Substitutions in a minibinder against a Fusobacterium DUF739 protein

The target was a DUF739 domain-containing protein from Fusobacterium, possibly represented here by a single domain. Its binding site combined hydrophobic side chains from helices and loops with a neighbouring polar stretch.

Target sequence: MINIDKLNGKIAENRLTREKLAKAMGISARGLSLKLKKGIFNNIEIEKLVQILKIENPMEIFFENFMS

Starting minibinder, 89 residues: SATKRFAREKVGKVESMTYDELRKSFEELVKIIERDLAKVGGDEKEREFLERSLQGAQILLAMMPILGPSALPEHKELATFILNSIINA

Backbone model:
């Protein structure tokens, strides 16, 4: 499962609003809000998040609790 | 299930795969998982398994271009972990 709290923490660290992040990802702000609520992103979206938010340890955010 | 059968077929082959073969194998795995998800009814345990499996496959596919072909050994380690996790679930 994706750790949404850590992802939101990265968004805040980069001083981005959801609107600014959505624009950088090429999706609507509403679309991003729904994905954040559901915790469901495809590989292209994950790649963009890692790049935009400068995530150094993506497994900590995106692969948390995979086996639990 | 088709997801587990695919994982069993592929796990032993990972070490001999090229970067492109590994990427294509996991692209196919995503399609198989999505197909199984479309067929799952009210079986919540199976749905959770398939959703976790999908998340793992999508994470590998995201990491491959980020770290590039030079990290193929690391891609193979993660791929093997994901496939074994699917098999043993």
């Amino acid at each position: 499962m994706i750790n949404i709290d850590k992802l939101n923490g990265k968004i805040a660290e980069n001083r981005l609003t959801r609107e600014k992040l959505a624009k950088a990802m090429g999706i609507s702000a509403r679309g991003l809000s729904l994905k954040l609520k559901k915790g469901i992103f495809n590989n292209i979206e994950i790649e963009k998040l890692v790049q935009i938010l400068k995530i150094e340890n993506p497994m900590e955010i995106f692969f948390e609790n995979f086996m639990s | 299930s088709a997801t587990k059968r695919f994982a069993r077929e592929k796990v032993g082959k990972v070490e001999s795969m090229t970067y492109d073969e590994l990427r294509k194998s996991f692209e196919e795995l995503v399609k198989i998982i999505e197909r199984d998800l479309a067929k799952v009814g009210g079986d919540e345990k199976e749905r959770e398994f398939l959703e976790r499996s999908l998340q793992g496959a999508q994470i590998l596919l995201a990491m491959m271009p980020i770290l590039g072909p030079s990290a193929l050994p690391e891609h193979k380690e993660l791929a093997t972990f994901i496939l074994n996790s699917i098999i043993n679930a």

At the outset, binder helix 3 lay against target N42, N43, I46, E47 and V50 and also reached P58, F62 and F63. Binder helix 4 covered target M59, F63, F66 and M67. All structures and changes in binding described here came from computation, not experiment. Each variant was built on and compared with the baseline, the best design up to that point.

1. Q58F, A62V and I82V were made together. Binder Q58 had rested on target N42 and hydrogen-bonded to the N43 backbone, while A62 met target N43 and I46, and I82 met target F63. The variant ranked lower than the starting design and was dropped. It could not be placed reliably on the target. A branched valine may have crowded position 62, but no substitution was tested alone.

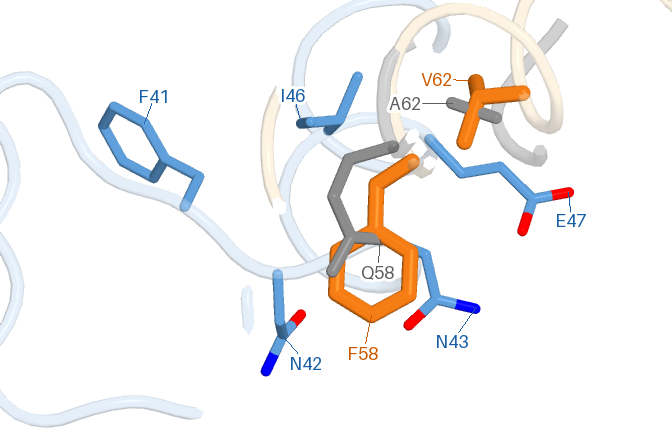
Q58F and A62V near target N42, N43 and I46, with old side chains in gray, new ones in orange and target residues in blue. Only one of the repeated predictions is pictured each time, with dashes for its possible hydrogen bonds; the text goes by what most predictions agree on, which may be fewer bonds.

2. Q55W, M63F and I82W introduced large aromatic side chains. Binder Q55 had grazed target M1 and I2, M63 had contacted target P58, and I82 target F63. Predicted affinity was lower, so the starting design stayed. No dependable binding arrangement emerged, possibly because the rings needed more room than the interface offered.

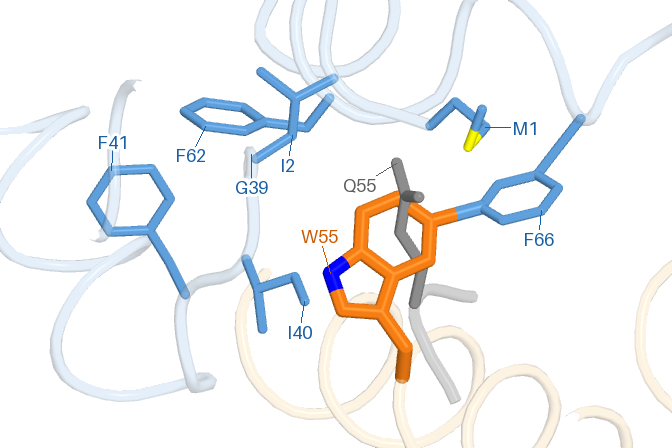
Q55W beside target M1, I2, I40 and F41.

3. G56D, I59A and L67M all fell in helix 3. Binder G56 had only brushed target F66, I59 had sat against target F62 and F63, and L67 had no lasting contact. This variant scored above the starting design and became the baseline. D56 hydrogen-bonded to the backbone of target M1, A59 still reached target F63, and M67 remained unengaged. Binder Q58 gained a further hydrogen bond to target N43, and E77 settled against target F66. The new polar anchor, the reduced bulk at 59, or both may have seated the helix better.

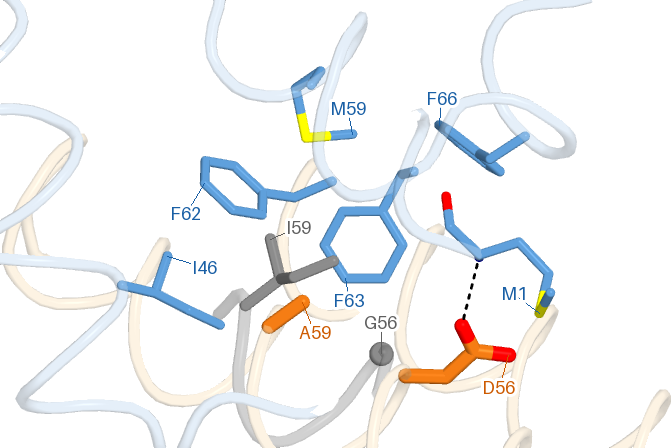
I59A and G56D with target M1, F62, F63 and F66.

4. E51R, L61K and E77I each altered charge. Binder E51 had formed a salt bridge with target K38 and touched I40, L61 had leaned on target N43, and E77 on target F66. The combination was predicted to be strongly deleterious and was discarded. The binder's placement became uncertain. Repulsion between R51 and target K38 was a plausible contributor, though inseparable from the other changes.

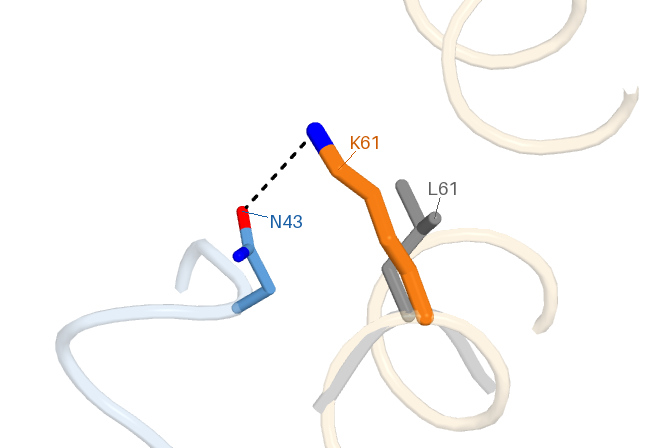
L61K next to target N43.

5. I32T changed a helix 2 residue with no persistent target contact. The variant ranked about level with the baseline and was not adopted. Threonine made no lasting contact either, consistent with a position away from the interface.

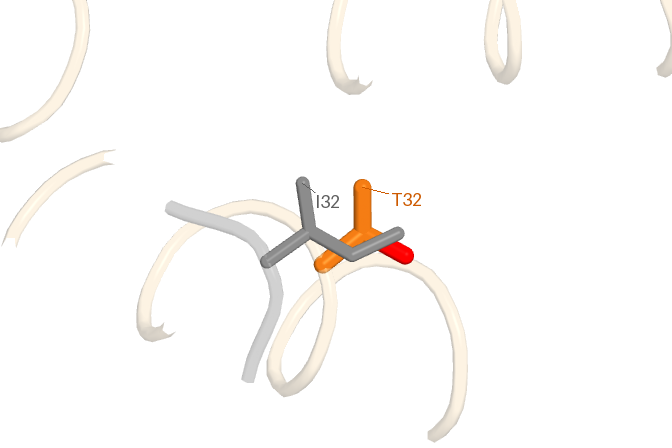
I32T, with no target residue near enough to be drawn.

6. L78A shortened a helix 4 leucine that had nestled among target M59, F63 and F66. Predicted affinity was far lower, and leucine was retained. The complex could no longer be modelled with confidence. Because this substitution stood alone, it marked L78 as important, probably because alanine was too short to fill that hydrophobic patch.

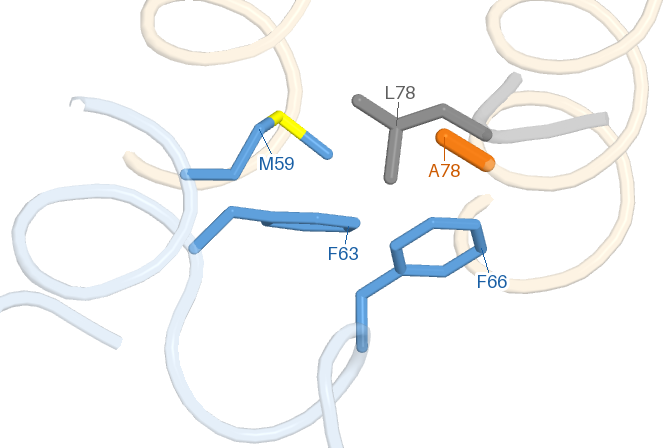
L78A among target M59, F63 and F66.

7. P65S replaced a helix 3 proline in marginal contact with target E47. It was predicted to be roughly neutral, and the baseline stood. Serine lay against E47 and hydrogen-bonded to it, but such a bond may gain little when it merely replaces bonds to water.

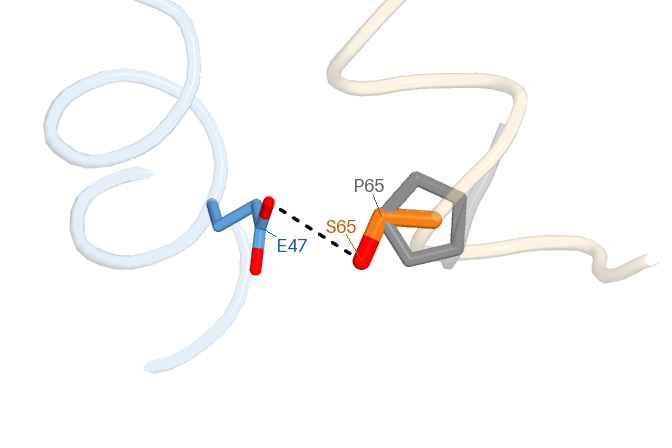
P65S beside target E47.

8. S85A removed a hydroxyl from helix 4. The serine had touched target F66 in the starting design but had no stable contact in the baseline. The variant scored about the same and was not kept. Alanine was also unengaged, suggesting that the hydroxyl contributed little.

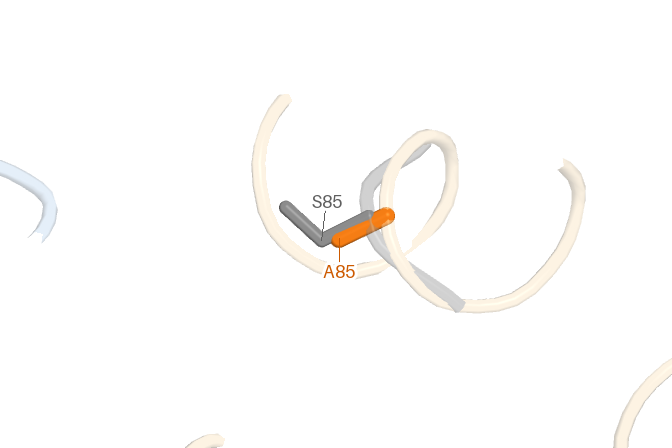
S85A, with no target residue within drawing distance.

9. E51K, R52G and E77P were combined. Binder E51 had paired with target K38 and touched I40, R52 had skimmed target M1, and E77 had contacted target F66. The result was inferior by the score and was set aside. None of the new residues held a target contact, and binder I82 lost target F63, although Q55 gained target I40. Loss of the salt bridge could have been responsible, as could glycine and proline, which both tend to destabilize helices.

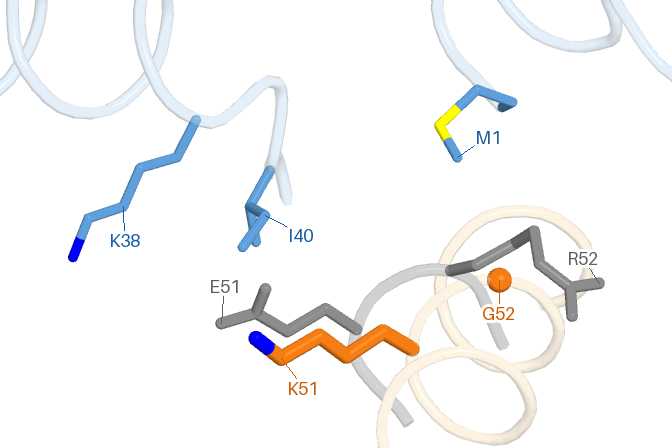
E51K and R52G with target M1, K38 and I40.

10. Q58Y exchanged the glutamine that had rested on target N42 and hydrogen-bonded to N43, including its backbone. The variant ranked far higher and became the baseline. Tyrosine gave up those hydrogen bonds but lay across target F41, N42 and N43, while binder Q55 gained contact with target I40. The broad, rigid ring probably buried more of this stretch than a flexible glutamine could. Phenylalanine had been tried here in variant 1, but its companion substitutions left open whether the tyrosine hydroxyl mattered.

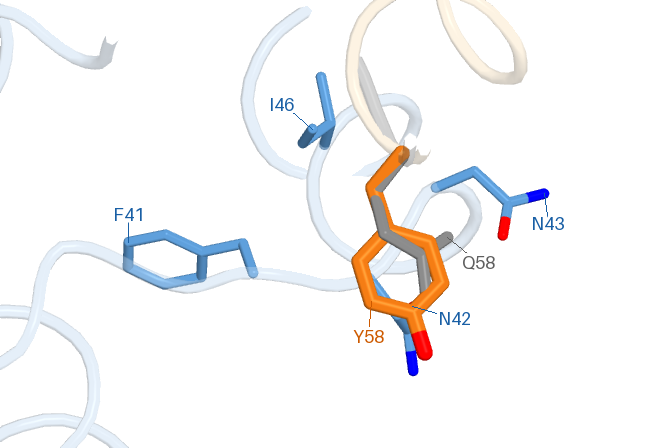
Q58Y with target F41, N42, N43 and I46.

11. Q55L removed an amide from a residue that had contacted target I2 and I40 and hydrogen-bonded to the F41 backbone. It scored below the baseline, so glutamine stayed. Leucine touched target M1 and I2, without the hydrogen bond or the I40 contact. Binder Y58 lost target F41, D56 lost F63 and F81 lost N65, although M63 gained target F63. The glutamine's bond may have held helix 3 in register with the target loop.

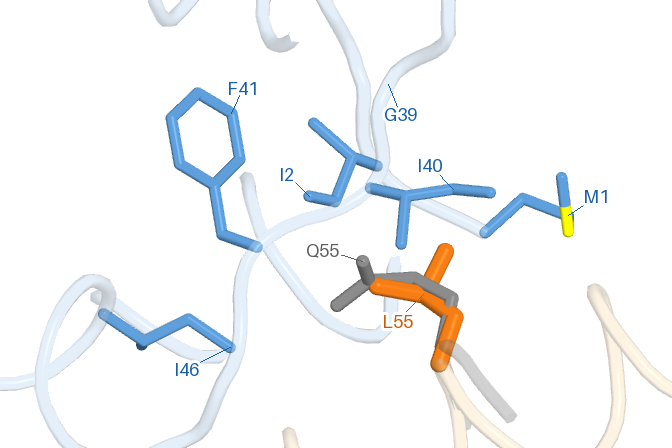
Q55L near target M1, I2, I40 and F41.

12. Y58H, L78W and F81Y involved both interface helices. Binder Y58 had covered target F41 through N43, L78 had met target M59, F63 and F66, and F81 target N65 and F66. The variant ranked far lower and was rejected. H58 hydrogen-bonded to N43 much as glutamine had, but missed F41, while W78 lost F63 and Y81 lost N65. The binder also lost the E51 salt bridge, the Q55 contact with target I40 and the D56 bond to target M1. Such scattered losses suggested a shifted binder, perhaps displaced by the bulky tryptophan.

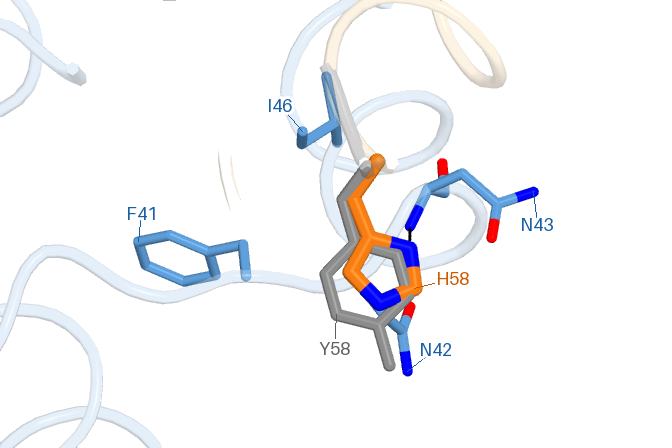
Y58H beside target F41, N42 and N43.

13. D56N, A59I and I66V came next. Binder D56 had bonded to the target M1 backbone and touched F63, A59 now met target F62 and F63, and I66 met target E47 and V50. The variant was markedly inferior by the score, leaving the baseline unchanged. The new residues kept the same packing partners, but N56 lacked the M1 bond and binder F81 lost target N65. Aspartate's charge might suit the target's amino terminus, although these modest contact changes did not fully explain so large a drop.

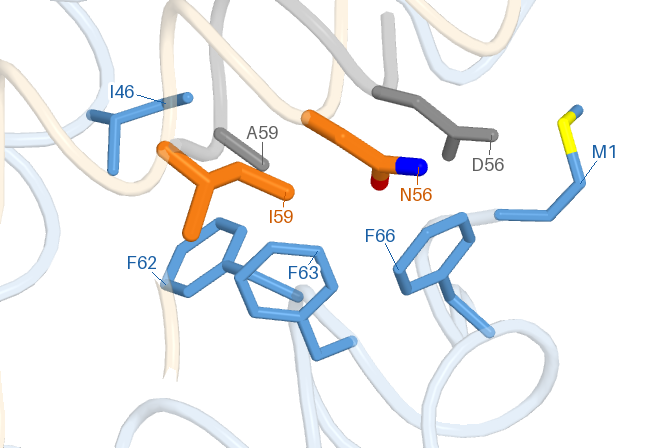
A59I and D56N with target M1, F62 and F63.

14. R52F, Y58V and A59V made helix 3 more hydrophobic. Binder R52 had lain against target M1, Y58 against target F41 through N43, and A59 against target F62 and F63. Predicted affinity was much lower, and none was carried forward. No trustworthy bound structure was obtained. Losing the tyrosine ring was a likely factor, and the valines may also have weakened the helix.

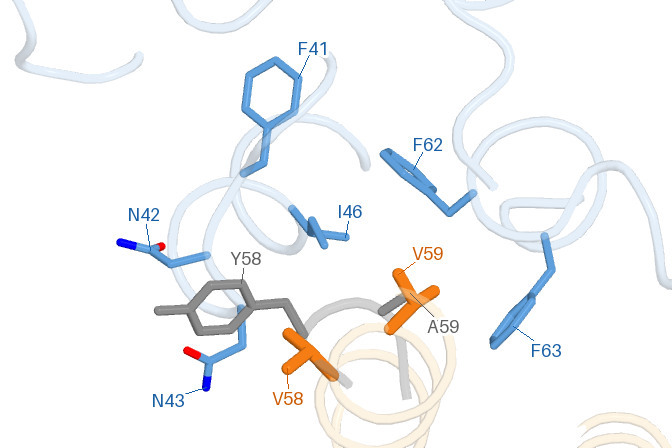
Y58V and A59V near target F41, N42, N43, F62 and F63.

15. L60M, M63L and E77D preserved each residue's chemical class. Binder L60 had grazed target F63, M63 had contacted target P58 and M59, and E77 target F66. The set was predicted to be deleterious and was not retained. M60 remained peripheral and L63 added target F63, but D77 scarcely reached F66, and binder E51 lost its salt bridge to target K38. Those losses may have outweighed the added contact.

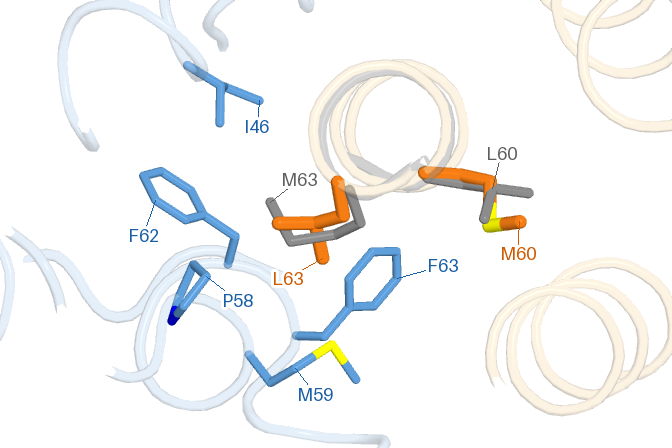
M63L and L60M with target P58, M59 and F63.

16. R52V replaced the arginine lying against target M1. Predicted affinity was essentially unchanged, and arginine stayed. Valine also touched M1, suggesting that this contact needed neither a positive charge nor a long side chain.

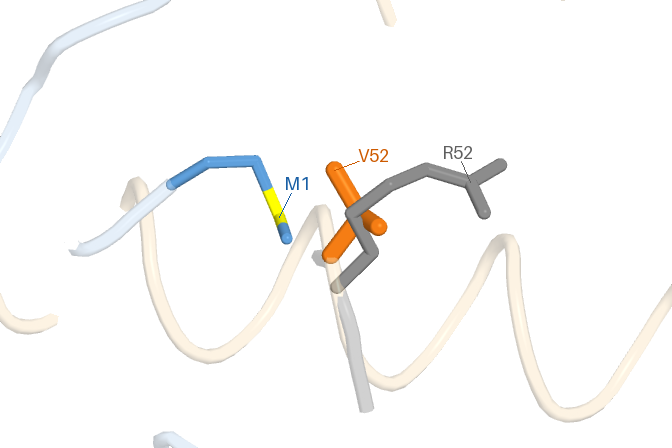
R52V next to target M1.

17. Y58S put a small polar residue in place of the tyrosine spanning target F41, N42 and N43. It scored far below the baseline and was dropped. Serine reached only N42. Binder D56 lost target F63 and F81 lost target N65, while M63 gained target F63. A hydroxyl on a short side chain apparently could not replace the ring's coverage.

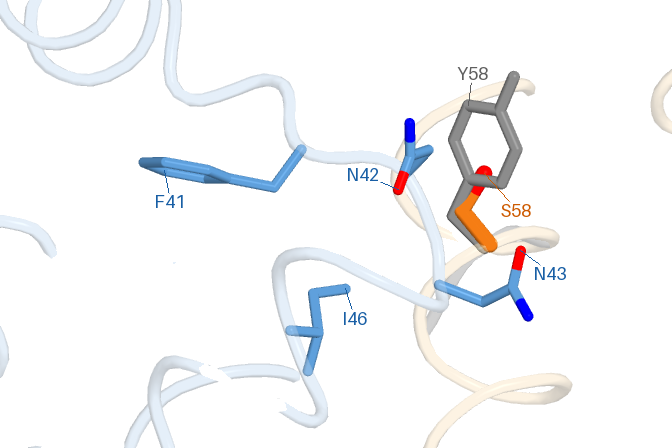
Y58S with target F41, N42 and N43.

The best design overall was variant 10, which carried G56D, Q58Y, I59A and L67M. It ranked far higher than the starting design, and its interface was modelled with confidence.

Final sequence: SATKRFAREKVGKVESMTYDELRKSFEELVKIIERDLAKVGGDEKEREFLERSLQDAYALLAMMPIMGPSALPEHKELATFILNSIINA

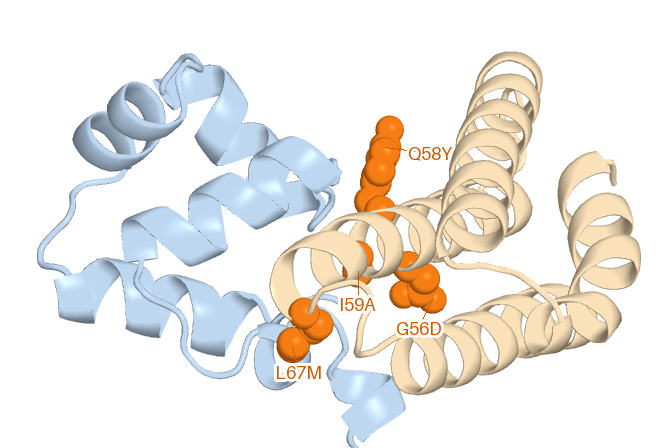
The final complex, with the target in pale blue, the binder in pale orange and side chains that differ from the start as orange spheres.

The predictions favored a binder whose helix 3 followed the target's loop around F41 while helix 4 covered its hydrophobic patch. Single substitutions gave the clearest support to tyrosine at binder position 58, spanning target F41 through N43, leucine at 78, against target M59, F63 and F66, and glutamine at 55, bonded to the target F41 backbone.

Combined substitutions gave more tentative support to binder glutamate at 51 opposite target K38, aspartate at 56 by target M1, a small alanine at 59, and glutamate at 77 reaching target F66. Hydrophobic binder residues L61, A62, M63, I66, F81 and I82 completed the interface, though none was varied alone. The substitutions tested singly at 32, 52, 65 and 85 made little difference.

The predictions disfavored small side chains at 58 or 78 and removal of the amide at 55. They also disfavored combinations that put a positive charge opposite target K38, glycine and proline at 52 and 77, or tryptophan at 55, 78 or 82.